# Tuning a nanobody against a bacterial cysteine methyltransferase

The target, a bacterial cysteine methyltransferase: MKTEHHSTLHQRIFDLVEAIPAGKVATYGQIGAIVGGCSGRIVGFALASLRYTEDRQVPWQRVINRQGKISLTGPDAALQRALLEDEGVRFDTEGVIDLAEFGWKT

The starting nanobody, numbered sequentially along its chain: QVQLVETGGGLVQPGGSLRLSCTASGFTVSKRIMTWYRQAPGKQRELVAVITNKDGKTNYTDSVRGRFTISRDNTKNMVYLQMNSLKPEDTAVYYCNVGMSDSWGQGTQVTVSS

Backbone model:
Amino acid sequence: MKTEHHSTLHQRIFDLVEAIPAGKVATYGQIGAIVGGCSGRIVGFALASLRYTEDRQVPWQRVINRQGKISLTGPDAALQRALLEDEGVRFDTEGVIDLAEFGWKT
Amino acid sequence: QVQLVETGGGLVQPGGSLRLSCTASGFTVSKRIMTWYRQAPGKQRELVAVITNKDGKTNYTDSVRGRFTISRDNTKNMVYLQMNSLKPEDTAVYYCNVGMSDSWGQGTQVTVSS
Repeated sequence: MKTEHHSTLHQRIFDLVEAIPAGKVATYGQIGAIVGGCSGRIVGFALASLRYTEDRQVPWQRVINRQGKISLTGPDAALQRALLEDEGVRFDTEGVIDLAEFGWKT
Repeated sequence: QVQLVETGGGLVQPGGSLRLSCTASGFTVSKRIMTWYRQAPGKQRELVAVITNKDGKTNYTDSVRGRFTISRDNTKNMVYLQMNSLKPEDTAVYYCNVGMSDSWGQGTQVTVSS
């Protein structure tokens, strides 16, 4: 049984993101809808908090915006793209991932 | 607190080699995705190499693939960048980093000039 504490919503978000297969992606809104009671914005905040912890290996790179694009900027965006490409995800010339091909079907 | 210290930079001729080292403290390198970035004067930082936390897979930007190798030593909590066949366009300050961290070290200067 997983430990319960004040970050239970974050924990549920992380558990779901860990279920996304390598080579597939989900949107922030998709994650929020499945978890329930949270928006895609809250999902984004939970994933950003991973900057401050080393106790989980959450595949945060597999979460993108509803346009099929990376929402991060700068070095973080370059890292996310590199990790996704390593998993076999492709980007078009506009930086868009084809959600029909790579979108996680739950 | 996260601290990253890069060493091993220097002046080298084209075709030469350098090995950069990154000493990490405040976290365990084997538990995190580790990266090397570089920044040439007047340019944005660009990703150079990645080593993943789970299976240790590596990836590289196209301009260095086949010439650079990222690795880590989990017992020393260190990350390395072996740079071979250096070219003038590799001249930059090199930084290591961890995941999505905002903490950057001072970097180490690599200068490749004929």

All structures and binding effects here were computed, not measured, and may be mistaken.

## Candidate 1

Carrying F27Y+S30N+R32F+T52S, the binder was predicted to bind far less readily than the starting design. Its Arg32 had brushed the target's Leu50, Arg51, Thr53 and Glu54, while the other three positions made little or no contact. Losing a positive charge near Glu54 may have hurt, but the candidate could not be placed reliably on the target. The start remained the working design.

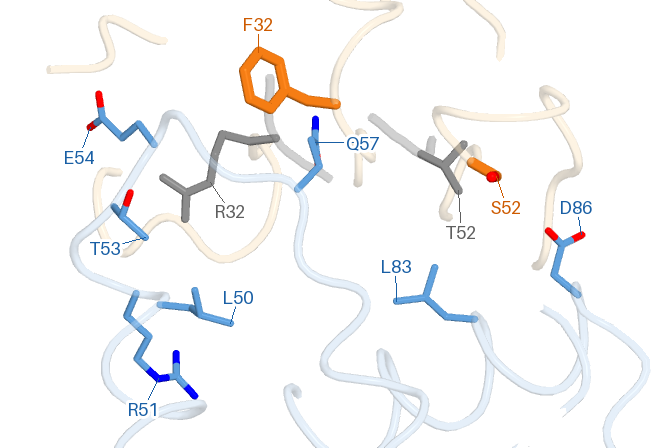
R32F and T52S near target Leu50, Arg51, Glu54 and Leu83, with old side chains in gray, new ones in orange and target residues in blue. Dashes in these pictures mark polar contacts in a single prediction; the discussion ignores those that don't recur across predictions.

## Candidate 2

Predicted binding with I33Q+N53R+G99V worsened sharply. The binder's Ile33 had rested on target Leu83, Asn53 had lain against target Gln57, and Gly99 had grazed target Asp76 and Leu79. No dependable pose emerged. A polar glutamine may have suited the leucine poorly, or valine may have crowded the space around position 99.

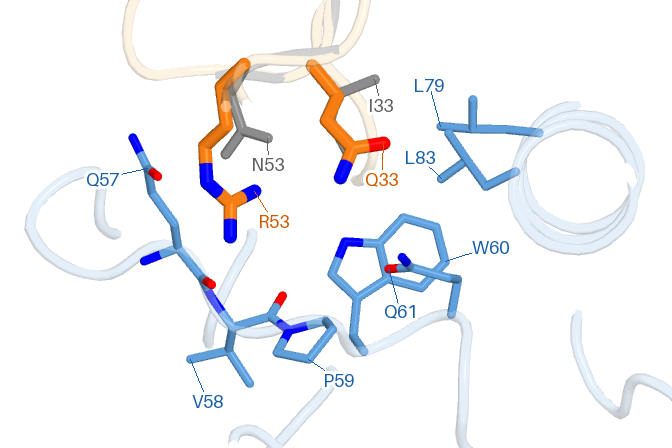
N53R and I33Q laid onto the earlier pose, near target Gln57, Trp60, Leu79 and Leu83.

## Candidate 3

With the working design as the baseline, S30G+M100L raised predicted affinity. Like the methionine before it, Leu100 in the binder's CDR3 loop nestled against target Arg51, Trp60 and Asp76 and made a backbone hydrogen bond to Arg51. Position 30 had no lasting contact either way, but neighboring Lys31 gained a backbone hydrogen bond to target Gln57. Leucine may have filled the site with less flexibility to lose, or glycine may have let CDR1 adjust. This became the working design.

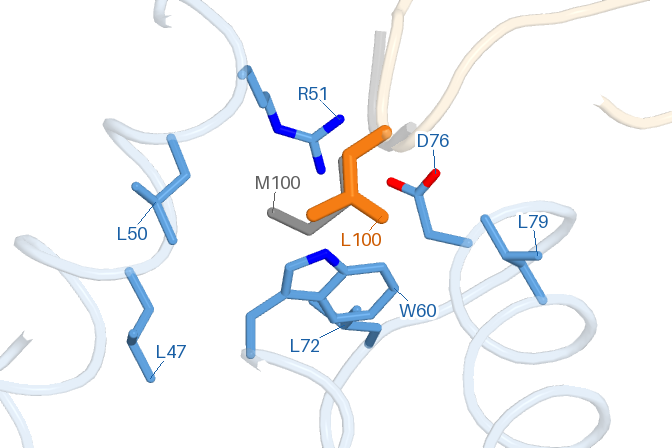
M100L among target Arg51, Trp60, Leu72, Asp76 and Leu79.

## Candidate 4

According to the structural model, F27L+K57R+G99K+S101G greatly decreased binding. The new Lys99 pressed against target Trp60, and the binder shifted. Its Arg57 traded a faint contact with target Asp86 for a salt bridge to Glu85, close to the like-charged target Arg81. Hydrogen bonds from binder Lys31, Tyr37 and Leu100 disappeared, perhaps because a long side chain at 99 did not fit the old pose.

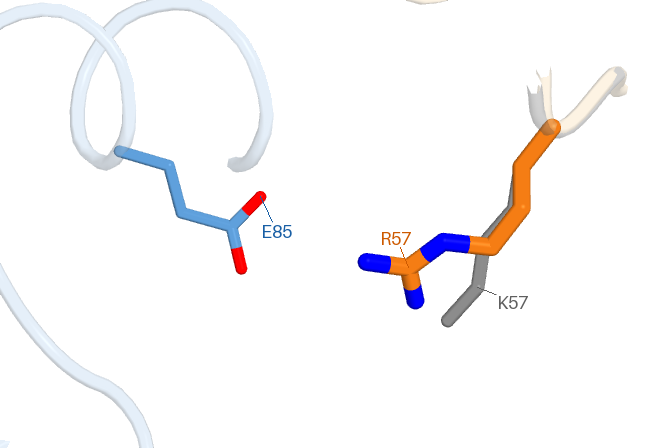
K57R beside target Glu85, with the old binder laid onto the new pose.

## Candidate 5

Due to R32Y+N53S, the modelled interaction was severely undermined. In the working design, Arg32 leaned on target Glu54 and Asn53 hydrogen-bonded to target Gln57. Tyrosine lacks the charge that complements glutamate, and serine has less reach than asparagine. Either could have mattered, though there was no trustworthy pose to check.

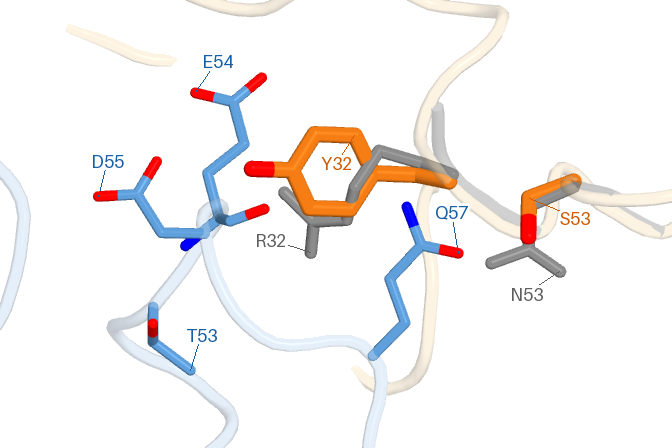
R32Y and N53S laid onto the earlier pose, near target Glu54 and Gln57.

## Candidate 6

With T58N+S101D, the binder was expected to engage the target much less readily. Its position 58 still skimmed target Asp86, while Asp101 lost serine's light touch on target Arg51. Next door, the binder's Leu100 lost both its backbone hydrogen bond and its packing with Arg51. A peripheral change seemed to have unsettled a central contact.

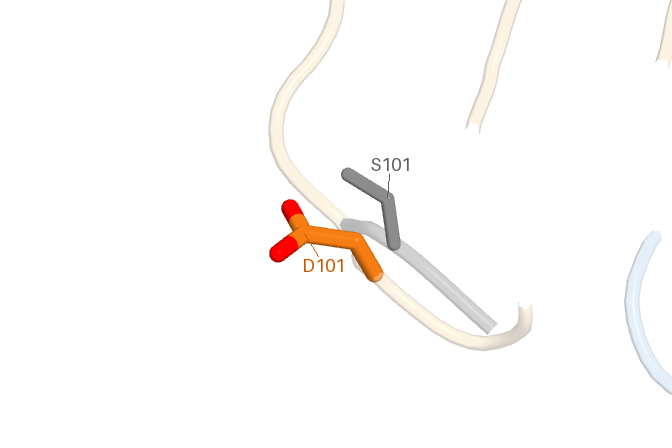
S101D, with no target residue close enough to be drawn.

## Candidate 7

Computed binding with K31R+R32S+I33L fell steeply. The binder's Leu33 reached target Leu79 as well as Leu83, but Arg31 lacked the backbone hydrogen bond to target Gln57, and Ser32 only grazed target Glu54. In the framework, Tyr37 lost its hydrogen bond to target Pro75, and Trp104 no longer sat against that proline. The added hydrophobic contact apparently could not cover these losses.

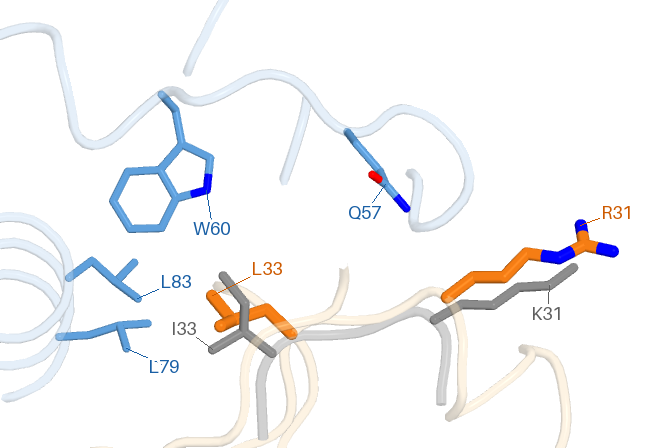
I33L and K31R near target Gln57, Trp60, Leu79 and Leu83.

## Candidate 8

Relative to the working design, F27K+L100Q lowered predicted affinity. The binder's Lys27 formed salt bridges with target Glu54 and Asp55, where phenylalanine had hardly made contact. However, Gln100 kept only target Trp60 among leucine's partners, and binder Trp104 came away from target Pro75. New charge pairs seemed a poor exchange for that packing.

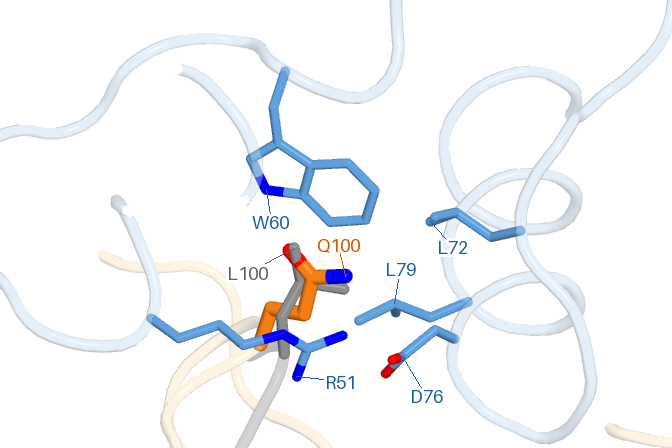
L100Q among target Arg51, Trp60 and Asp76.

## Candidate 9

In the model, F27R+N59Q+G99L decreased binding by a wide margin. All three binder residues had made only glancing contacts: Phe27 with target Glu54, Asn59 with Ala82 and Asp86, and Gly99 with Leu79. Without a reliable pose the cause stayed open, although bulk at 99 was again a suspect.

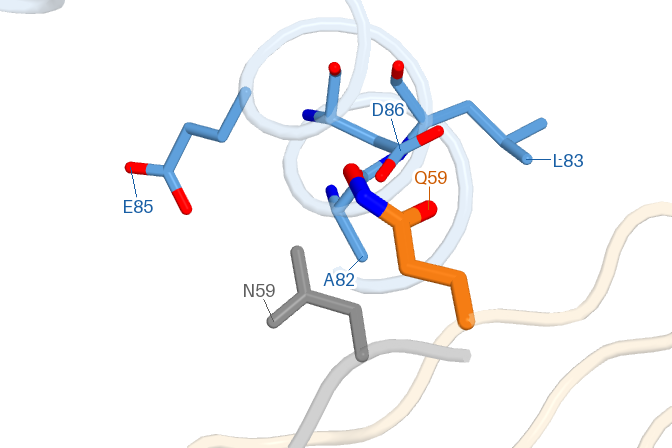
N59Q near target Ala82, Leu83, Glu85 and Asp86.

## Candidate 10

With K31Y+R32K+T35Y+S101Q, the predicted interaction was badly weakened, and no convincing pose was found. The binder's small Thr35 had sat against target Leu79, where a tyrosine ring may not have fitted. The contacts of binder Lys31 and Arg32 with target Gln57 and Glu54 were also at stake.

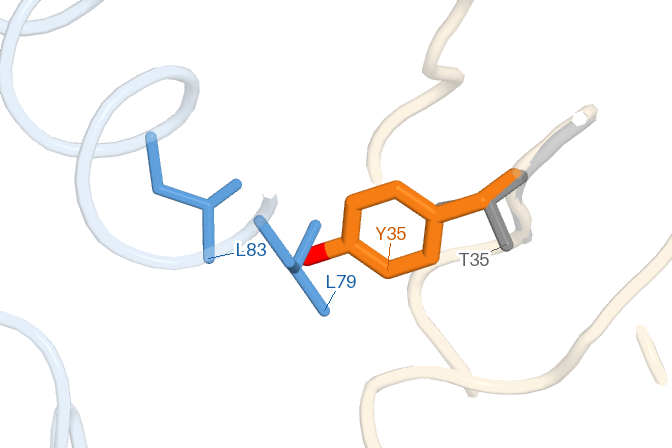
T35Y laid onto the earlier pose, beside target Leu79 and Leu83.

## Candidate 11

Bearing F27Y+L100N, the binder was predicted to bind less readily. It adopted a different pose, with Tyr27 making no lasting contact and Asn100 lying against target Leu83 instead of Arg51, Trp60 and Asp76. Asparagine resembles leucine in shape but is polar, which may have made it a poor partner for the tryptophan.

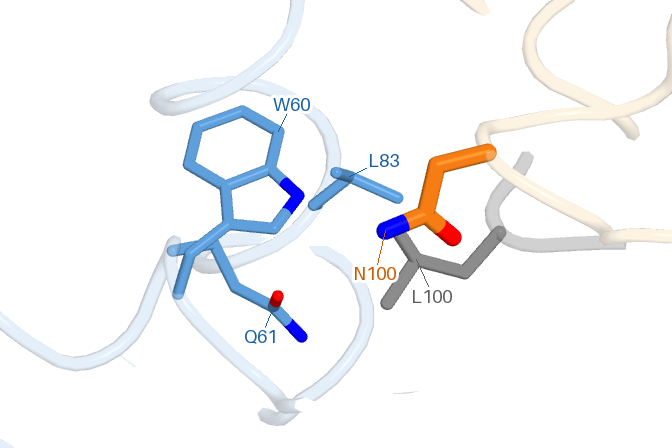
L100N near target Trp60, Gln61 and Leu83, with the old binder laid onto the new pose.

## Candidate 12

Modelled binding with G26A+I33T+L100T worsened. The pose changed again: binder Thr100 moved to target Leu83, while Thr33 left that leucine to touch target Ala82 and hydrogen-bond to Asp86. Replacing two hydrophobic side chains with smaller, more polar ones plausibly loosened the original arrangement.

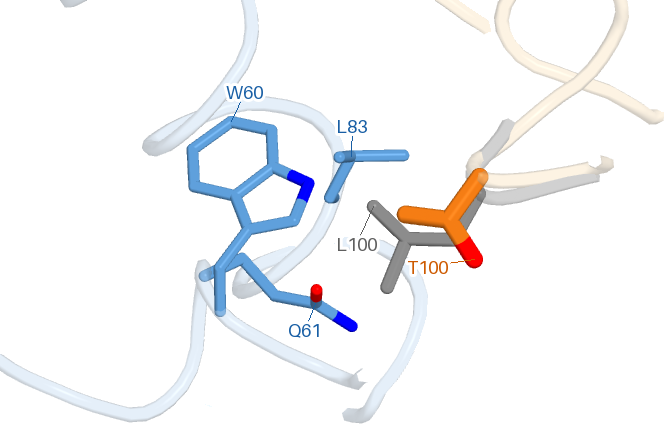
L100T near target Trp60, Gln61 and Leu83, with the old binder laid onto the new pose.

## Candidate 13

Against the working design, F27G+L100R kept predicted affinity near baseline. The binder's Arg100 retained the backbone hydrogen bond to target Arg51 and the packing with Trp60 and Asp76, probably through its long hydrocarbon stem. It added a hydrogen bond to the backbone of target Leu47, perhaps offset by repulsion from Arg51. Binder Gly27 brushed target Glu54, as phenylalanine had. Neither mutation was kept.

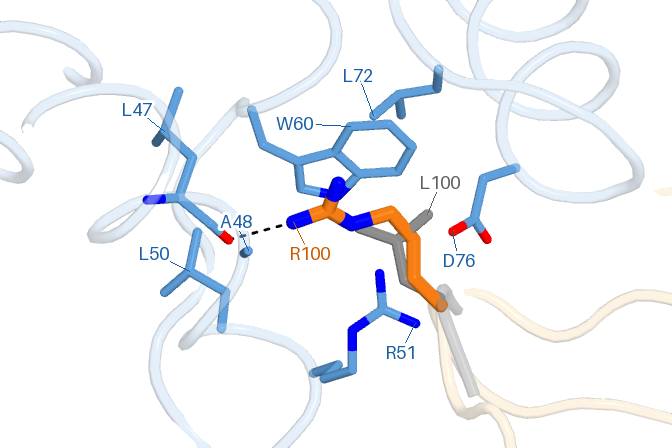
L100R among target Leu47, Arg51, Trp60 and Asp76.

## Candidate 14

According to the model, K31N+T52Q+K57R+S101N increased binding. In the binder's CDR2, Thr52 and Lys57 had only skimmed target Asp86. Now Gln52 hydrogen-bonded to it and Arg57 formed a salt bridge with it. Binder Asn31 preserved the backbone bond to target Gln57, and Asn101 made no stable contact. Longer hydrogen-bond donors around the carboxylate were a likely explanation, though no mutation was tested alone. All four entered the working design.

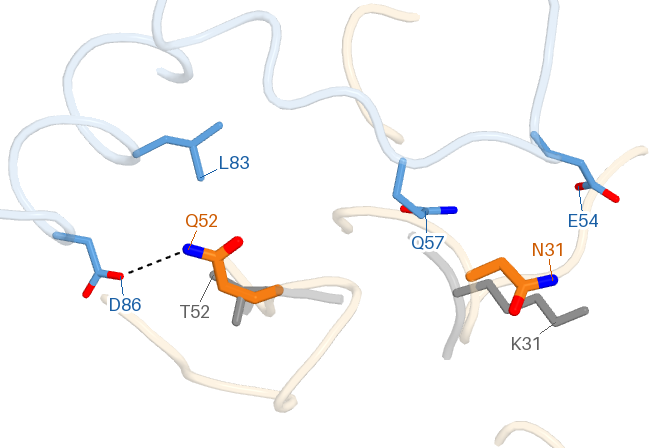
T52Q and K31N near target Glu54, Gln57, Leu83 and Asp86.

## Candidate 15

Due to G30K+G56D+G99A, the computed interaction was reinforced. Binder positions 30 and 56 still had no persistent contact, and Ala99 lightly touched target Trp60 as well as Leu79. Elsewhere, binder Ile33 settled against target Leu79 and Gln52 against Leu83, while Asn53 lost its hydrogen bond to target Gln57. Together the mutations may have snugged the binder onto the two leucines, and they were carried forward.

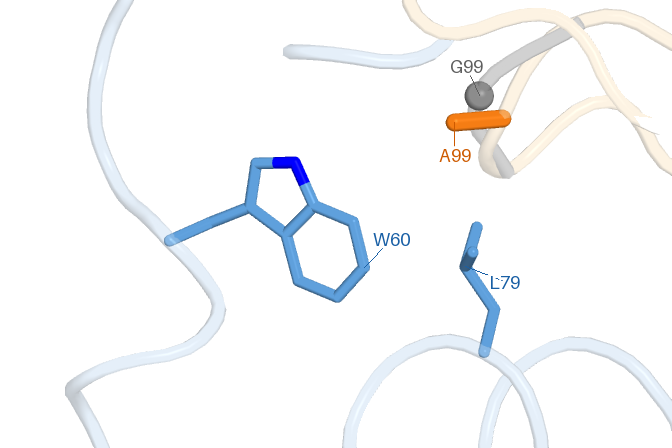
G99A beside target Trp60 and Leu79.

## Candidate 16

With R32G+L100V+D102P, the binder was expected to bind far less readily. Its Val100 touched the same target residues as leucine but lost the backbone hydrogen bonds to Arg51 and Asp76, both present in the working design. Binder Gly32 lost arginine's faint contacts, and Ile33 slipped off target Leu79. Valine and proline both restrict the backbone and may have bent CDR3 out of position.

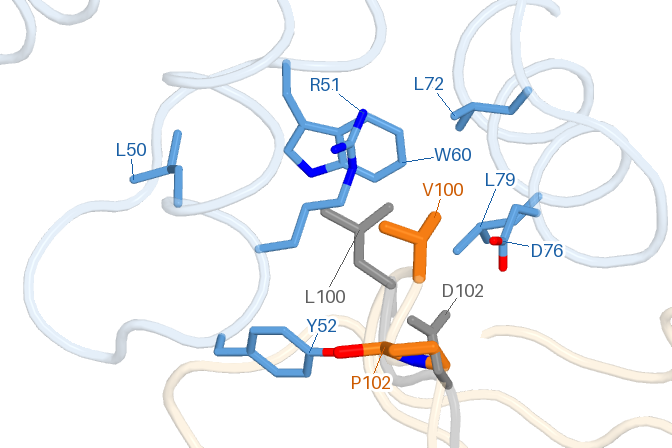
L100V and D102P near target Arg51, Tyr52, Trp60 and Asp76.

## Candidate 17

Predicted binding with K30T+L100E+D102N declined. The binder docked differently, with Glu100 against target Leu83 and near the like-charged Glu87. Its backbone and binder Asn102 both hydrogen-bonded to target Gln57, while Thr30 made no steady contact. A negative charge probably suited leucine's old site, beside target Asp76, poorly.

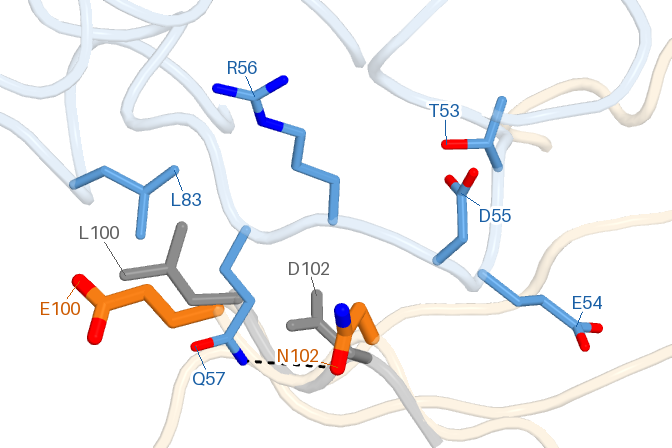
L100E and D102N near target Glu54, Gln57 and Leu83, with the old binder laid onto the new pose.

## What this target wants

Candidate 15 was the best design overall, with a confidently modelled interface and far better predicted binding than the start. Its net changes were S30K+K31N+T52Q+G56D+K57R+G99A+M100L+S101N.

Final sequence: QVQLVETGGGLVQPGGSLRLSCTASGFTVKNRIMTWYRQAPGKQRELVAVIQNKDDRTNYTDSVRGRFTISRDNTKNMVYLQMNSLKPEDTAVYYCNVALNDSWGQGTQVTVSS

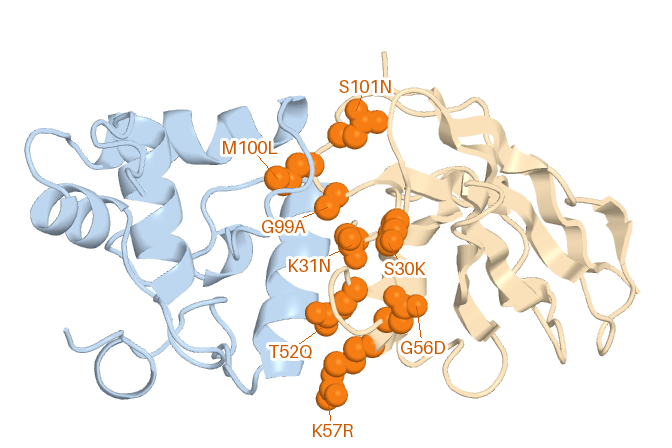
The final complex, with the target in pale blue, the binder in pale orange and side chains that differ from the start as orange spheres.

Because mutations always came in groups, preferences at single positions are inferences. The predictions favored leucine at binder position 100, set against target Arg51, Trp60 and Asp76 with its backbone hydrogen bonds intact. Arginine was tolerated there, whereas candidates with Gln, Asn, Thr, Glu or Val all fell behind.

They also favored compact side chains over the target's helical patch of Ala78, Leu79 and Leu83, supplied by binder Ile33, Thr35, Leu47 and Val50. The framework aromatics Tyr37 and Trp104 held target Pro75, and the hydrogen-bond donors Gln52, Arg57 and Asn59 surrounded target Asp86.

The predictions argued against anything larger than alanine at binder position 99. They also discouraged replacing the binder's Arg32, since every candidate that did so fared far worse, although its modest contacts did not fully explain why. Finally, new salt bridges accompanied a predicted gain only when the contacts at binder position 100 and target Pro75 survived.